The target is ThiamineS from Thermodesulfobacteriota, a member of a family of small sulfur-carrier proteins.

Target sequence: MMTITIKLFAQFRIDRFKEEQRSFSAPLTSRQLLGELGIAVEELGVLMINGRHGDVDTLLNDGDSVGIFPLVGGG

The binder is a nanobody, numbered sequentially along its chain rather than by an antibody scheme.

Starting sequence: QVQLVESGGGLVQAGGSLRLSCAASGSIFNMYLIGWYRQAPGKERELVAAIFIGLNLTYYADSVKGRFTISRDNAKNTVYLQMNSLKPEDTAVYYCAALFAATRRLYWGQGTQVTVSS

Predicted structure:
Amino acid sequence: MMTITIKLFAQFRIDRFKEEQRSFSAPLTSRQLLGELGIAVEELGVLMINGRHGDVDTLLNDGDSVGIFPLVGGG
Amino acid sequence: QVQLVESGGGLVQAGGSLRLSCAASGSIFNMYLIGWYRQAPGKERELVAAIFIGLNLTYYADSVKGRFTISRDNAKNTVYLQMNSLKPEDTAVYYCAALFAATRRLYWGQGTQVTVSS
């Protein structure tokens, strides 16, 4: 059981949430998390993992805080 | 290319305040993000506060919310970090950084030391 905090910004919040904890039965990458959220990697501007720039393909750890910022603002 | 020069660091007692400045050479209007990172000894750099210019969004790390304020003066091409109610755990080298969306390149200043004594 792995639990992460997900923080969404700007238009990524629309029809989703601002901040939510989610639990997963297996390790996953941020790329896989984006897929769960319905966010295309092409829409991603910055990924922050625990306050640091993150790579979408690095595995997330239990307790991680993930901030997801779009590349462009909502039009 | 953009060049970033930080100033305003120093030694301050806990509870005190400092204002950091980051002067940019070159245009900051095409930046995706400009902001402040810090690195304490033995730790990785972490984002403290940033302006996401294209998103019209200001971000603060949870550890500094309510104490730090980021602002910019476009006429001077300068970004500021007002740091109030400073704590010893705020001790770090503070770096100004800019990120361009088109290249995904992150540009760093040279850093300015902030030391908060108890």

The site on the target combines hydrophobic strand residues (F9, V46, M48, F69, P70) with neighboring loops, including one that carries R52 and H53 and the tail at L71 and V72. All structures and binding effects here are computed, and none has been measured.

## Round 1: L57F

Problem: What does L57F do in the binder's CDR2?

Solution: The variant is a poorer predicted binder, so the starting design remains the current lead. L57 rests against target F9 and F69. With phenylalanine, the model finds no reliable placement for the nanobody, perhaps because a rigid ring fits badly beside those aromatics.

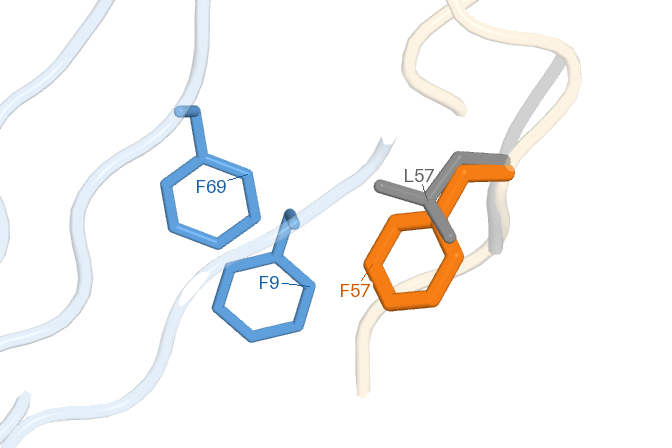
L57F near target F9 and F69, with the old side chain in gray, the new one in orange and target residues in blue. Each close-up shows one of several predicted models, with close polar atoms joined by dashes; the discussion ignores those that don't recur across predictions.

## Round 2: L57E

Problem: How does L57E, an acid at the same position, compare?

Solution: Computed binding goes up, and this becomes the current lead. Glutamate gives up leucine's contact with target F69 but keeps F9, packs against A10, hydrogen-bonds to the A10 backbone and forms a salt bridge with R13. Those polar partners probably outweigh the costs elsewhere: binder Y59 leaves target F9, binder L106 leaves target H53, and binder K65 now sits near the like-charged target K7.

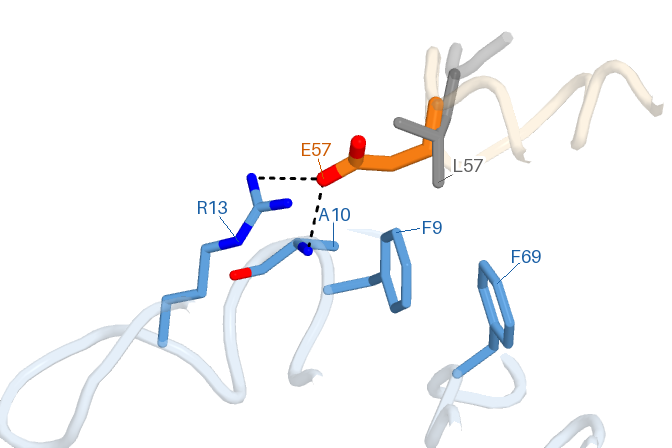
L57E with target F9, A10, R13 and F69.

## Round 3: R104L

Problem: What happens with R104L in CDR3?

Solution: Predicted binding falls sharply, and the mutation is dropped. R104 hydrogen-bonds to the backbone of target L44 and G45. Leucine's side chain cannot donate such bonds, which may be why the variant has no dependable pose.

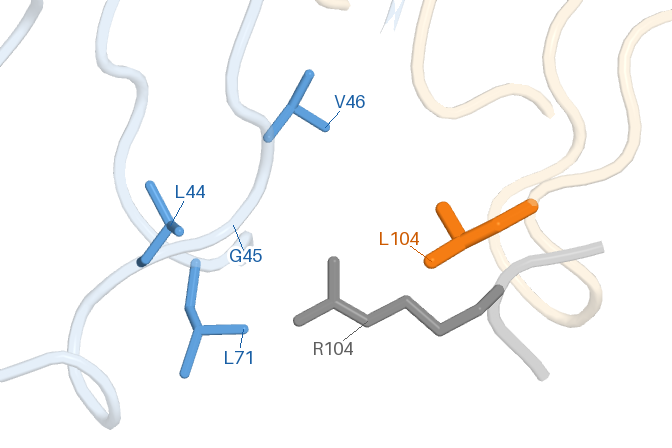
R104L with target L44, G45, V46 and L71.

## Round 4: I28T

Problem: Does I28T in CDR1 make a difference?

Solution: Computed binding is about the same, and the current lead stays. Neither isoleucine nor threonine holds a steady contact with the target. Binder F52 picks up target V46, with no evident benefit.

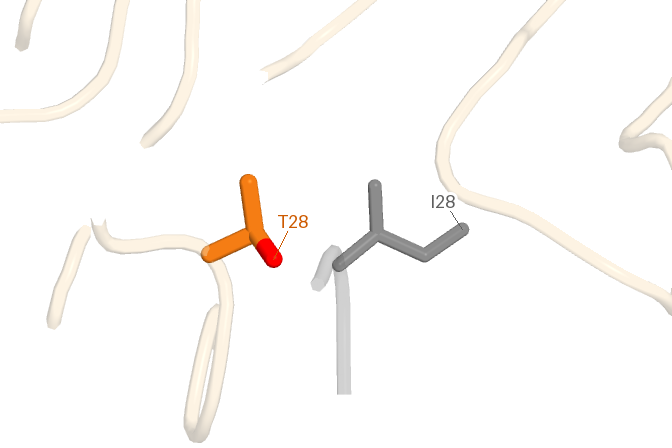
I28T, with the old binder overlaid on the new pose and no target residue near enough to draw.

## Round 5: L99M

Problem: What follows from L99M in CDR3?

Solution: This is a better predicted binder and takes over as the current lead. Leucine only grazes target V46 and H53, whereas methionine packs against V46, plausibly because its longer, flexible chain reaches further. Binder R104 also gains contact with target L71, and binder L106 returns to target H53.

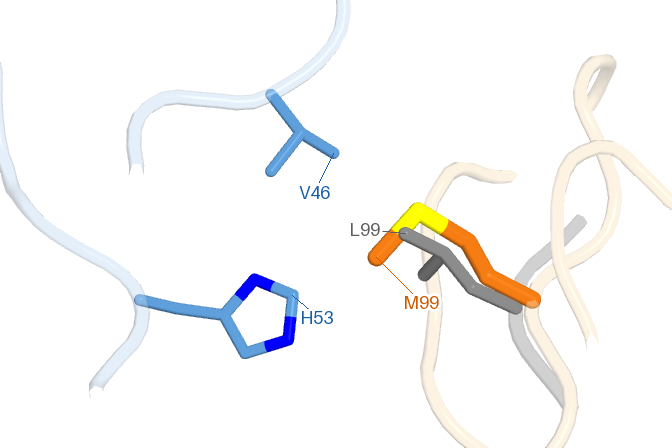
L99M with target V46 and H53.

## Round 6: L106Q

Problem: How does the design respond to L106Q, further along CDR3?

Solution: It is predicted to bind much more weakly, so leucine stays. L106 lies against the ring of target H53, and with glutamine no trustworthy pose emerges. A polar amide may be a poor replacement for that hydrophobic surface.

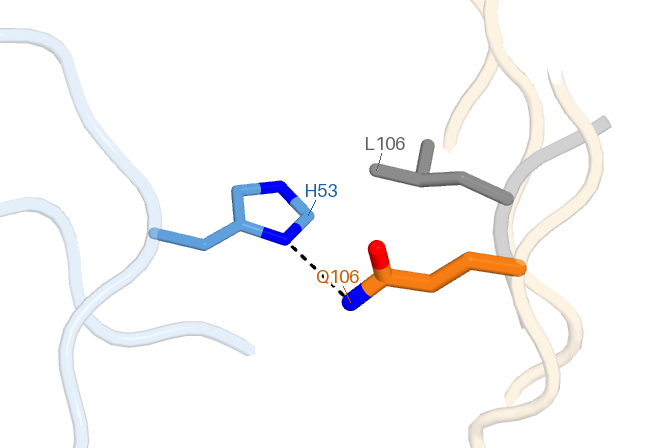
L106Q with target H53.

## Round 7: M31I

Problem: What is the effect of M31I in CDR1?

Solution: Predicted binding is essentially unchanged, and the current lead is kept. Both side chains are hydrophobic, and neither makes lasting contact with the target.

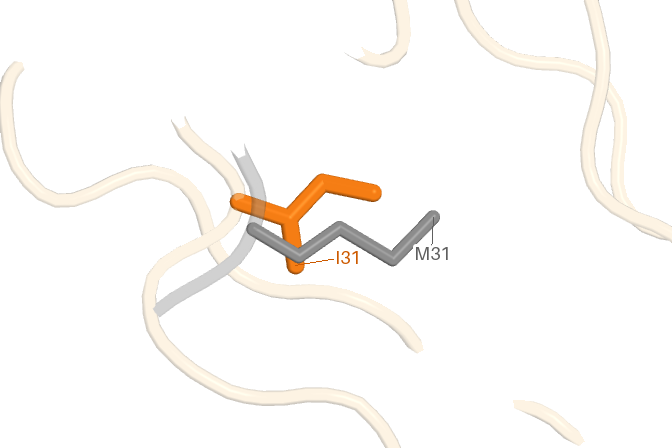
M31I, with no target residue within drawing range.

## Round 8: Y32R and L55D

Problem: What happens when Y32R in CDR1 is paired with L55D in CDR2?

Solution: Computed binding goes down steeply, and neither mutation is retained. Y32 packs against target G45, V46 and L71 and hydrogen-bonds to the P70 backbone, while L55 covers target F69, P70 and V72. The variant cannot be placed with confidence. Charges probably suit this nonpolar patch badly, though the two effects cannot be separated.

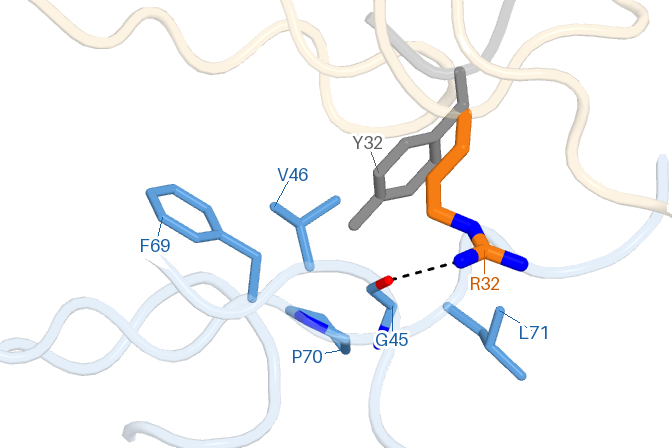
Y32R with target G45, V46, F69, P70 and L71.

## Round 9: L55F

Problem: How does L55F fare on its own?

Solution: The variant is predicted to bind more weakly and is set aside. Phenylalanine keeps target P70 and V72 but trades F69 for A10. Binder Y32 gains target V72, while binder R104 loses target L71 and binder L106 loses target H53. Leucine's shape seems to suit this spot better than a ring does.

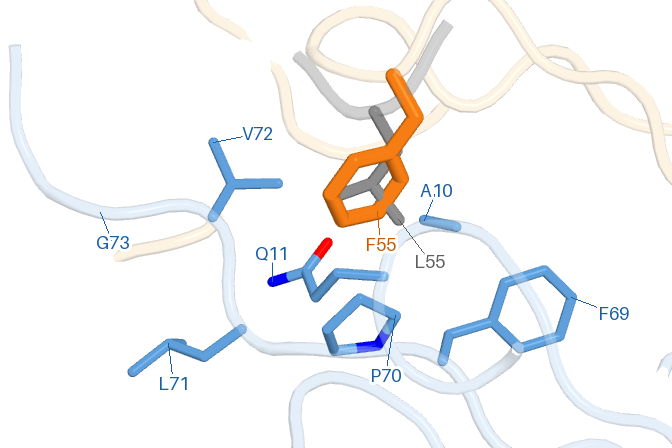
L55F with target A10, Q11, F69, P70, L71, V72 and G73.

## Round 10: L33T and Y59W

Problem: What comes of combining L33T in CDR1 with Y59W in CDR2?

Solution: The result is a far poorer predicted binder, and the current lead stands. Tryptophan keeps tyrosine's contact with target F69 and adds F9 and G51. Threonine loses leucine's light touch on target V46 and H53, and binder L106 comes off H53 too. These contacts do not explain so large a drop, and neither mutation can be singled out.

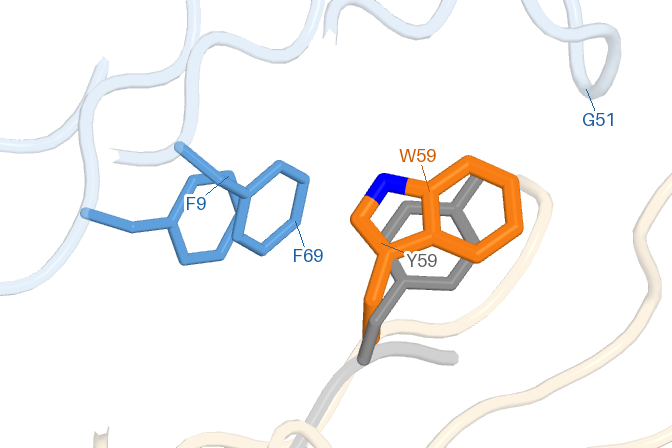
Y59W with target F9, G51 and F69.

## Round 11: M31I and I53P

Problem: What does M31I do together with I53P in CDR2?

Solution: The pair is predicted to bind more tightly, and both mutations enter the current lead. Neither position touches the target steadily, before or after, but binder Y32 gains a hydrogen bond to the backbone of target V46. Since M31I alone was neutral, the gain likely comes from proline or from the combination. Proline restricts the backbone and may hold CDR2 in a favorable shape.

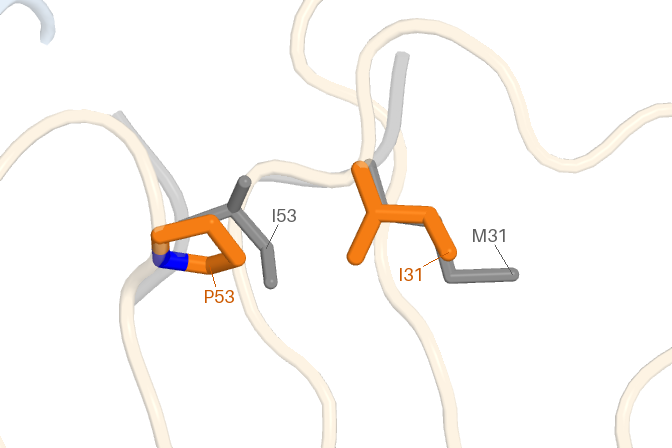
M31I and I53P, with no target residue close enough to show.

## Round 12: F52Y and L55N

Problem: How do F52Y and L55N work together in CDR2?

Solution: Computed binding drops a long way, and both are discarded. Binder F52 sits on target V46 and F69, next to where L55 meets target F69, P70 and V72. No convincing pose remains. Each mutation brings a polar group to a hydrophobic surface, so either or both could be responsible.

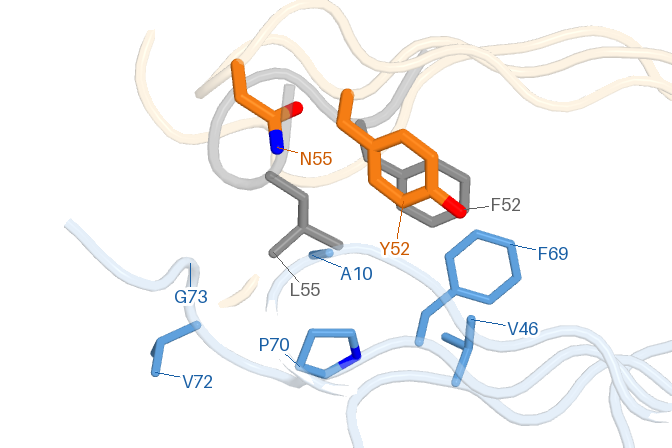
F52Y and L55N overlaid on the earlier design's pose, with target A10, V46, F69, P70, V72 and G73.

## Round 13: Y32F and Y59D

Problem: What results from Y32F in CDR1 with Y59D in CDR2?

Solution: This is a poorer predicted binder, so both tyrosines stay. The pose shifts. F32 keeps target V46 and reaches M48 and F69, but loses G45, L71 and tyrosine's backbone hydrogen bonds. D59 leaves target F69 for a salt bridge with K7.

In the framework, binder Y37 moves from target H53 to G51, binder L47 also packs on G51, and binder E44 stops packing against target R52. The new contacts apparently fail to repay the losses, though the blame cannot be assigned to one mutation.

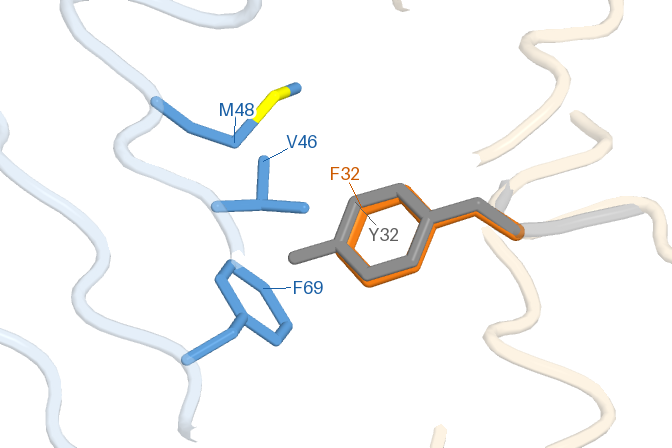
Y32F with target V46, M48 and F69, the old binder overlaid on the new pose.

## Round 14: L106F

Problem: What does L106F change in CDR3?

Solution: Computed binding holds roughly level, and the current lead keeps leucine. In this design L106 only brushes target H53, while phenylalanine packs against it. The ring is tolerated, but the closer contact brings no clear gain.

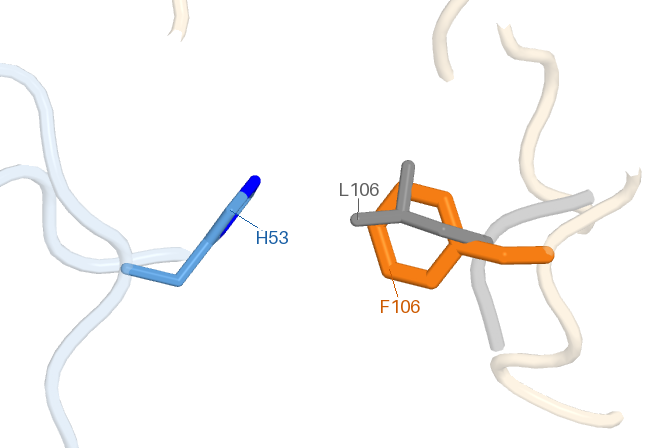
L106F with target H53.

## Round 15: L106D

Problem: And what about L106D at that position?

Solution: The variant is predicted to bind far more weakly and is not kept. Leucine's contact with target H53 is faint, yet aspartate leaves the pose unresolved. Together with the glutamine and phenylalanine results, this suggests a need for hydrophobic character, possibly to support CDR3 itself.

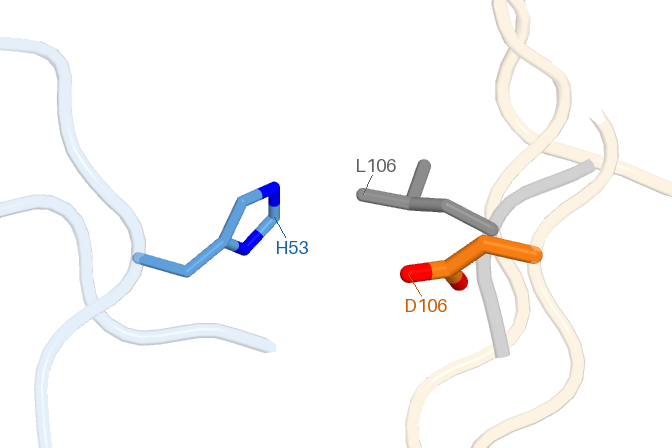
L106D overlaid on the earlier design's pose, with target H53.

## Round 16: L55M

Problem: How does L55M compare in CDR2?

Solution: Computed binding goes down, and leucine remains. Like phenylalanine, methionine keeps target P70 and V72 while exchanging F69 for A10. Binder F52 also loses target V46. Hydrophobicity alone seems insufficient here, and leucine's fit against F69 may be what matters.

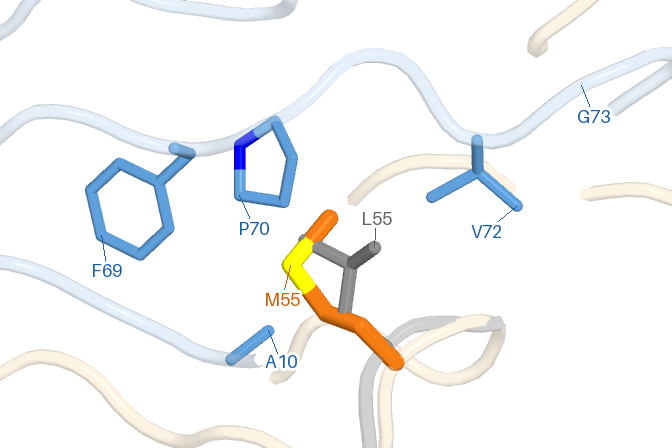
L55M with target A10, F69, P70, V72 and G73.

## Round 17: E57P

Problem: What happens when CDR2 takes E57P?

Solution: It makes a much poorer predicted binder, so glutamate stays. E57 packs against target F9 and A10 and bonds to the A10 backbone and R13. Proline has no carboxylate and may also distort the loop, and the model settles on no reliable pose.

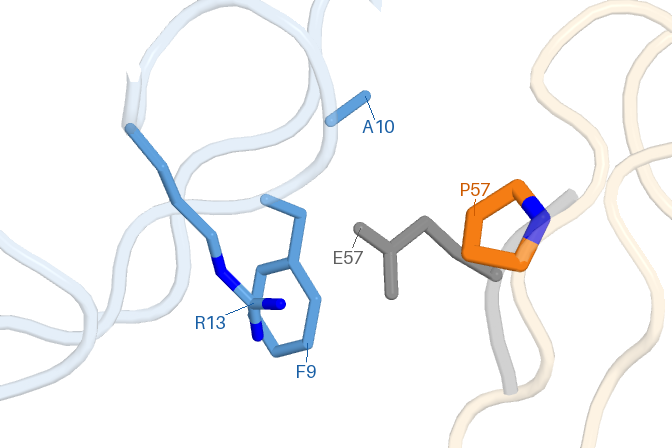
E57P with target F9, A10 and R13.

## Round 18: Y32R and F52M

Problem: How does Y32R in CDR1 fare alongside F52M in CDR2?

Solution: Predicted binding falls heavily, and the current lead is unchanged. The pair removes the binder's aromatic rings from target V46 and its surroundings, along with the tyrosine that bonds to the V46 and P70 backbone. The pose becomes uncertain. Both variants containing Y32R fare badly, but neither tests it alone.

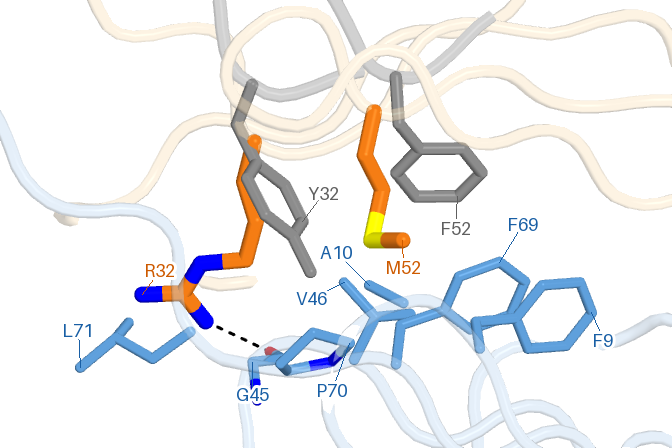
Y32R and F52M with target F9, A10, G45, V46, F69, P70 and L71.

## The final design

The best design is the one from round 11, carrying M31I, I53P, L57E and L99M. It is a far better predicted binder than the start, and its modelled interface is moderately confident.

Final sequence: QVQLVESGGGLVQAGGSLRLSCAASGSIFNIYLIGWYRQAPGKERELVAAIFPGLNETYYADSVKGRFTISRDNAKNTVYLQMNSLKPEDTAVYYCAAMFAATRRLYWGQGTQVTVSS

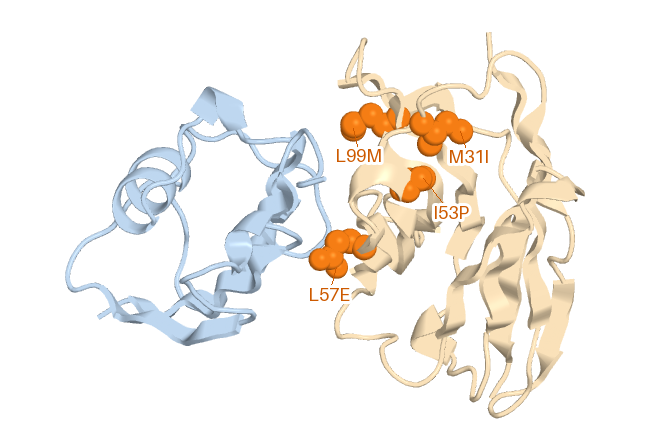
The final complex, with the target in pale blue, the binder in pale orange and the side chains that differ from the start as orange spheres.

## What this target wants

The predictions favor hydrophobic cover for the target's V46, F69, P70, L71 and V72. Binder Y32, F52, L55, Y59 and M99 supply it, with leucine preferred at 55 and methionine at 99. The evidence for the aromatics is less direct, since they were only changed in double mutants.

Around that patch, the predictions favor well-placed polar groups: glutamate at binder position 57 for target R13 and the A10 backbone, and arginine at 104 for the target's L44 backbone. The framework adds untested contacts, with binder Y37 on target H53, E44 on target R52, L47 on target M48 and G51, and D62 on target K7. Binder position 106 does best with leucine or phenylalanine, and proline at 53, alongside I31, appears to help indirectly.

The changes to avoid, by these predictions, are polar or charged residues over the hydrophobic patch or at binder position 106, phenylalanine or proline at 57, and leucine at 104. A larger side chain that touches more of the target does not necessarily give a better predicted binder.